Scientist: What is the starting design, and how does it sit on the target? The target is a metalloprotease TldD/E C-terminal domain-containing protein from a Candidatus Bathyarchaeota archaeon: MEGRRRSWLSQPLGAGKTEGGRTAVILGQPALLSILSYTLVPALKADNVQRGRSPLKGRIGEKVFSPLLTLVDDGLLEGGLNTSSFDDEGVPSQRTPLIDRGVLIGFLYDHYRASKEEVESTGNAVRPASYASTPVIEPSNLVVKPSSLSPEGLLAETGRGFYVPYVQGAHSSNPESGEFSVVAAPVWLVEKGSLARPVRSIMLAGTVYGLLENLSGLASNVRAFGSLVAPWVSVEEVRVIGG

The binder is a nanobody, numbered sequentially along its chain: EVQLVESGGGVVQPGGSLRLSCAASGFTFSRYSMYWYRQAAGIERELIASIGPRGETEYVKSVKGRFTISRDNSENTMYLQMNSLRAEDTGLYYCAKNFVEAGKNTNVDDDTLDYWGQGTLVTVSS

Colleague: Every structure and binding effect described here is computed rather than measured. The binder's Y35, Y37, L47 and D114 gather around target R101. CDR2 lies against target E62, K63 and P67, while CDR3 runs across target D100, V103 and I105 and reaches I60 and Y109.

Scientist: What does E58W do in CDR2?

Colleague: It is predicted to be very helpful, and this variant becomes the incumbent. The glutamate forms a salt bridge with target K63 and touches P67, but lies near the negative E213. Tryptophan rests against target P67 and L68. Broader nonpolar contact and relief from repulsion probably outweigh losing the salt bridge, binder L47's contact with target R101, and binder K61's hydrogen bond to target E157.

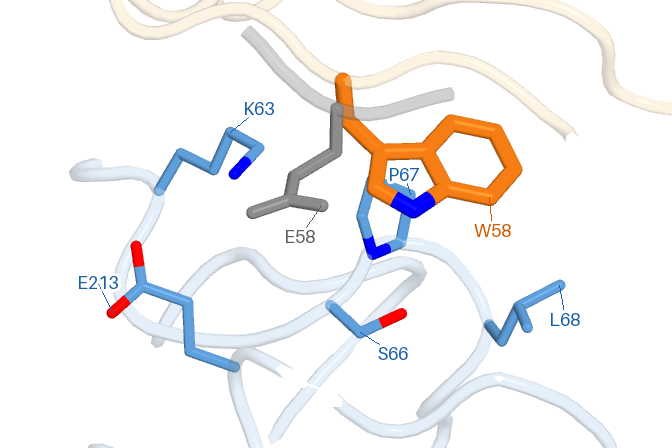
E58W near target K63, P67, L68 and E213, with the old side chain gray, the new one orange and target residues blue. Each close-up shows one of several predicted models, with close polar atoms joined by dashes; a bond that most other predictions lack is treated as absent in the text.

Scientist: And Y35H, in CDR1?

Colleague: That is predicted to be very harmful. Tyrosine lies against target R101 and hydrogen-bonds to its backbone. With histidine, the binder cannot be placed reliably, perhaps because the shorter side chain cannot reach that backbone.

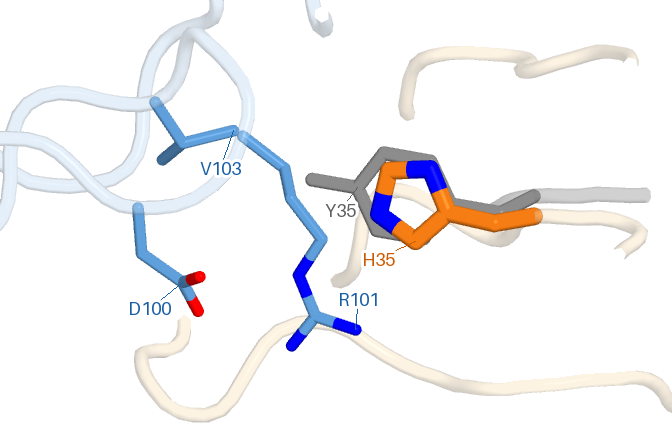
Y35H beside target D100, R101 and V103.

Scientist: What about Y35R?

Colleague: It too is predicted to be severely harmful, leaving no dependable arrangement to inspect. Arginine has length and hydrogen-bond donors, but it would replace an aromatic ring with a positive charge beside target R101, which plausibly repels it.

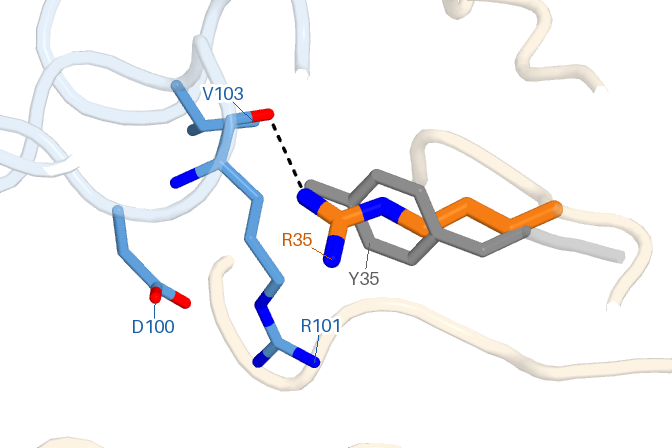
Y35R with target D100, R101 and V103.

Scientist: How does D114L fare in CDR3?

Colleague: The prediction is that it is very harmful. Aspartate forms a salt bridge with target R101, which leucine cannot do despite its similar shape. That loss may explain why the variant's position on the target becomes uncertain.

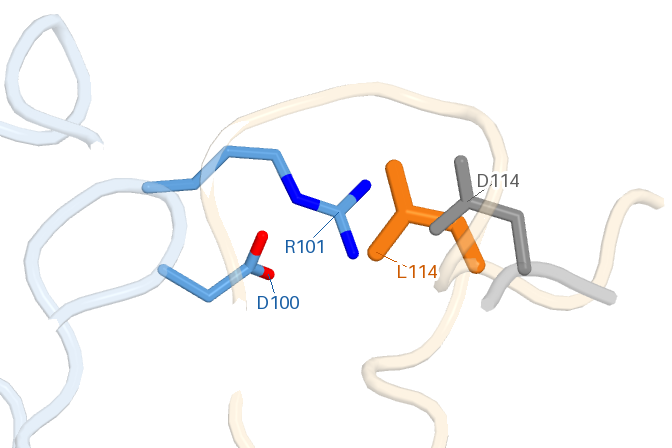
D114L laid onto the earlier design's pose, near target D100 and R101.

Scientist: What happens with V108P, in the same loop?

Colleague: It is predicted to be harmless, leaving things about level, so the incumbent keeps valine. Valine only grazes target I105, whereas proline sits more fully against it. The closer contact brings no evident advantage.

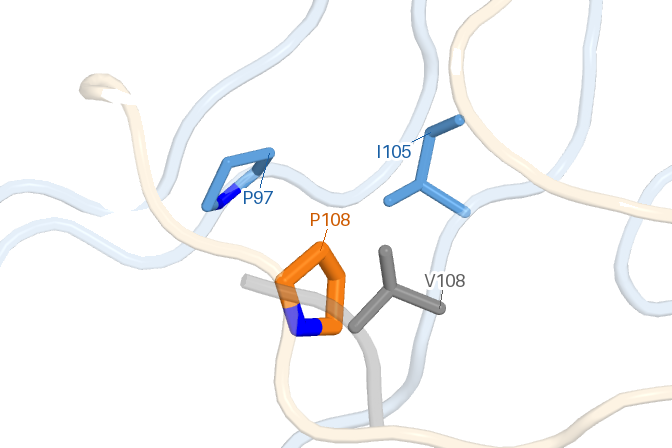
V108P alongside target P97 and I105.

Scientist: And S33G, back in CDR1?

Colleague: This substitution is predicted to be highly harmful. Serine just brushes target G61, K63 and V103, yet the glycine variant has no trustworthy placement. Such light contacts don't explain the result, though glycine might loosen the loop.

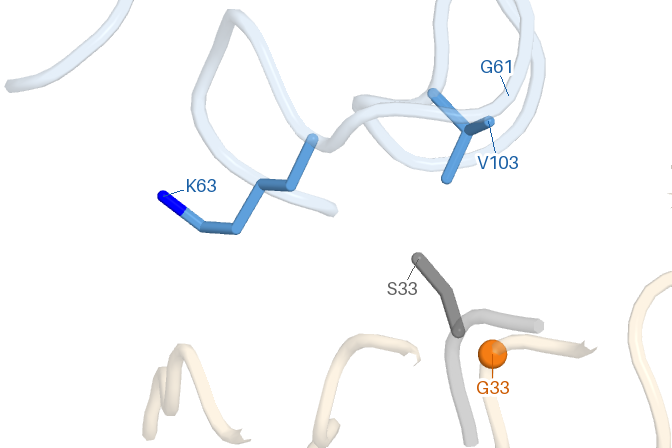
S33G near target G61, K63 and V103.

Scientist: What does N105D do in CDR3?

Colleague: It is predicted to be helpful and joins E58W in the incumbent. With E58W alone, the asparagine merely skims target I60. Aspartate lightly touches target G58, I60, F107, Y109 and E117. Its neighbours gain more: binder K104 now rests on target I60 and shares a backbone hydrogen bond with it, and binder T106 meets target E117. The benefit may therefore come from how the whole loop settles.

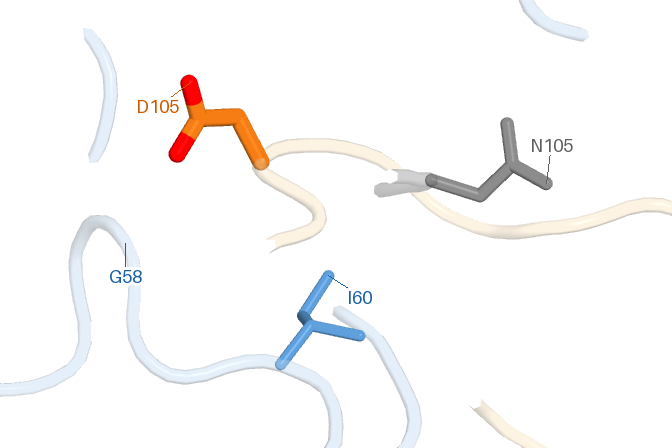
N105D near target G58 and I60, with the old binder laid onto the new pose.

Scientist: How about D114I on that incumbent?

Colleague: Isoleucine is predicted to be very harmful, and no reliable complex emerges. Like leucine, it offers only hydrocarbon where aspartate pairs with the charge of target R101.

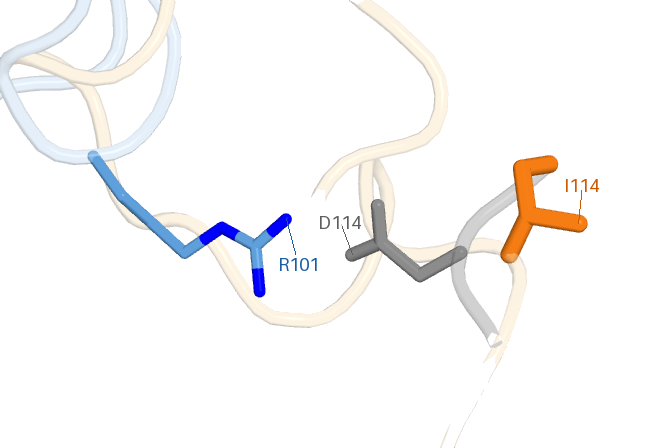
D114I laid onto the earlier design's pose, beside target R101.

Scientist: What comes of T106L in CDR3?

Colleague: It is predicted to be harmful. Threonine contacts target E117 and V119, while leucine keeps only E117. Binder V100 gains contact with target G61, but binder K104 loses both its links to target I60, and binder N98 loses its hydrogen bond to the backbone of target D100. The larger side chain seems to unseat the loop.

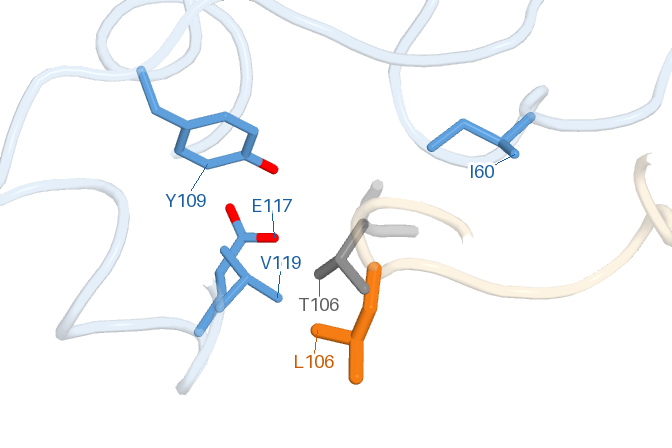
T106L among target I60, Y109, E117 and V119.

Scientist: And W58Y, in CDR2?

Colleague: Compared with the incumbent, it is predicted to be harmful, so tryptophan stays. Tyrosine keeps target P67 but trades L68 for S66. Binder K61 recovers its hydrogen bond to the backbone of target E157, and binder V100 meets target G61, without making up the difference. That suggests the larger ring's reach to target L68 matters.

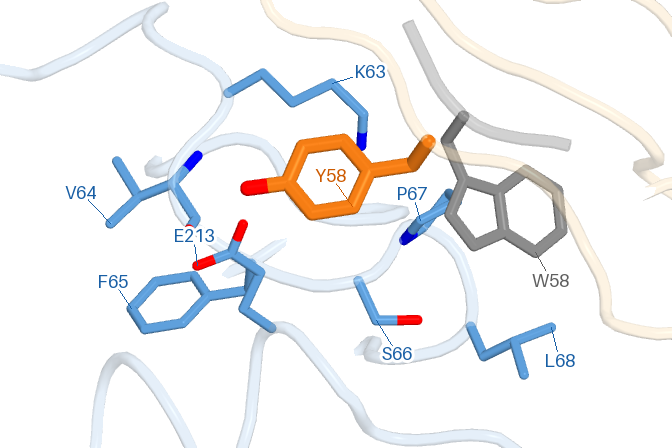
W58Y beside target K63, S66, P67, L68 and E213.

Scientist: What is the effect of T106P?

Colleague: Proline is predicted to be harmful here. It leaves target E117 and V119 for I60, F107 and Y109. Binder N107 gains a backbone hydrogen bond with target I105 but loses contact with Y109, and binder K104 again lets go of target I60. Both replacements for threonine cost that backbone pairing with I60, making it a plausible shared cause.

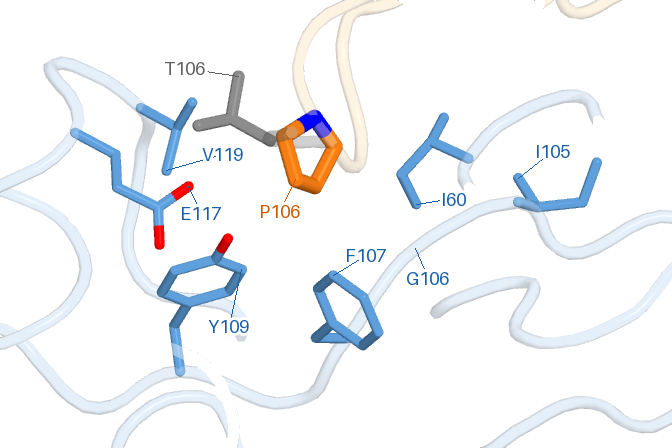
T106P among target I60, F107, Y109, E117 and V119.

Scientist: How does D114Y compare?

Colleague: It is predicted to be strongly harmful, with the binder's placement left unresolved. Tyrosine can form hydrogen bonds, but it is bulky and uncharged. All three replacements here remove the charge facing target R101, which points to the salt bridge, though their shapes may also fit poorly.

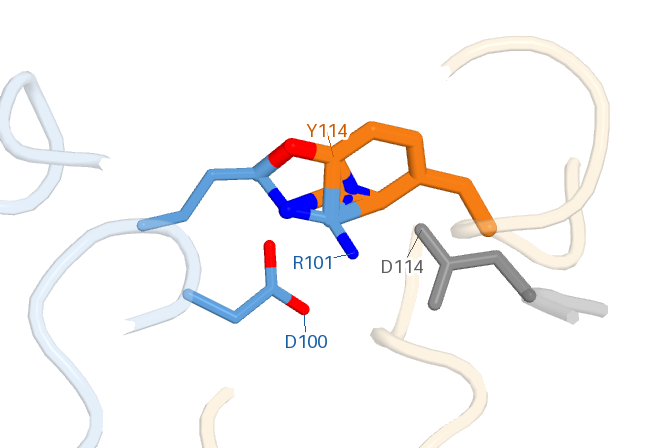
D114Y near target D100 and R101.

Scientist: What about N98S, early in CDR3?

Colleague: That is predicted to be helpful, and it is carried into the incumbent. Asparagine hydrogen-bonds to the side chain and backbone of target D100 and touches V103. Serine retains only the V103 contact, but the backbone of binder K97 gains a hydrogen bond to target R101. A smaller residue may let the loop's base fit better, even at the cost of its own hydrogen bonds.

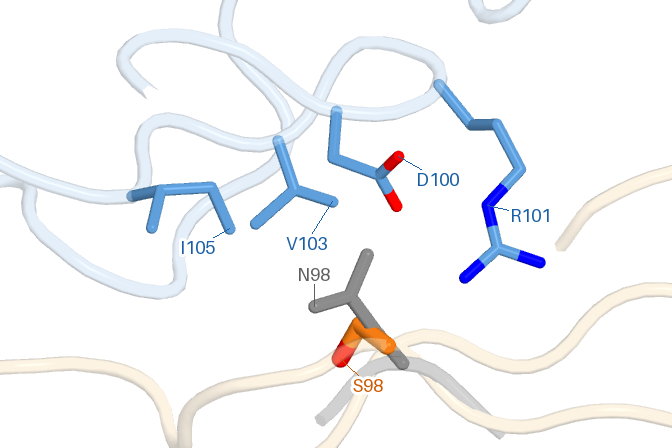
N98S with target D100, R101, V103 and I105.

Scientist: And F99E, next door?

Colleague: The variant is predicted to be harmful. Phenylalanine lies against target D100 and I105, whereas glutamate gives up those contacts and puts a negative charge near D100. Binder S98 also loses target V103, and binder D114 loses its salt bridge to target R101. Repulsion and the missing ring probably both contribute.

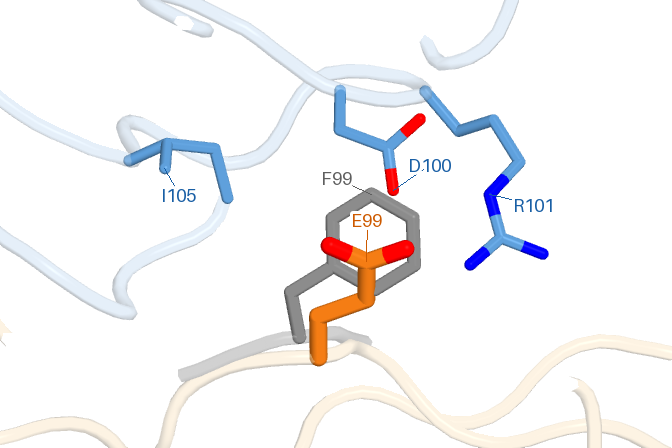
F99E near target D100, R101 and I105.

Scientist: Which design ranks best overall?

Colleague: The one carrying E58W+N98S+N105D. It is predicted to be far better than the start, and its interface is modelled with confidence. Its sequence is: EVQLVESGGGVVQPGGSLRLSCAASGFTFSRYSMYWYRQAAGIERELIASIGPRGETWYVKSVKGRFTISRDNSENTMYLQMNSLRAEDTGLYYCAKSFVEAGKDTNVDDDTLDYWGQGTLVTVSS

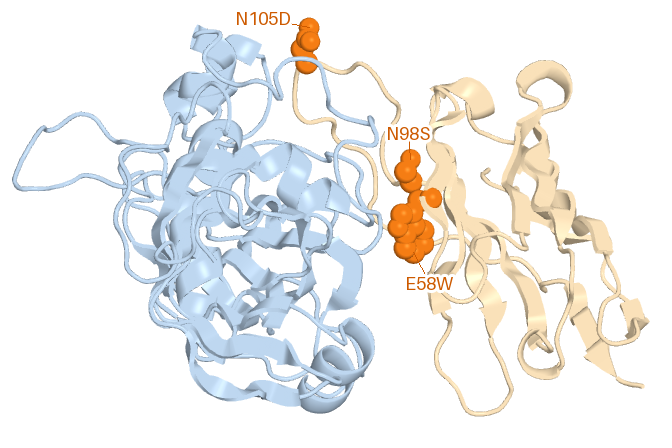
The whole final complex, with the target pale blue, the binder pale orange and the side chains of E58W+N98S+N105D as orange spheres.

Scientist: So what does this target want from a binder?

Colleague: The predictions favor surrounding target R101 with tyrosine at binder position 35 and aspartate at 114, with binder Y37 adding a hydrogen bond that no variant tests. They favor tryptophan at binder 58 to cover target P67 and L68, and phenylalanine at binder 99 against target D100 and I105. Elsewhere in CDR3, they prefer a small serine at 98, aspartate at 105 and threonine at 106, the latter two apparently helping the loop pair with the backbone of target I60. Binder 108 accepts valine or proline.

In the binder, they argue against glycine at 33, histidine or arginine at 35, bulky uncharged residues at 114, and leucine or proline at 106. They also disfavor glutamate at 58 or 99, where it faces a negative charge on the target.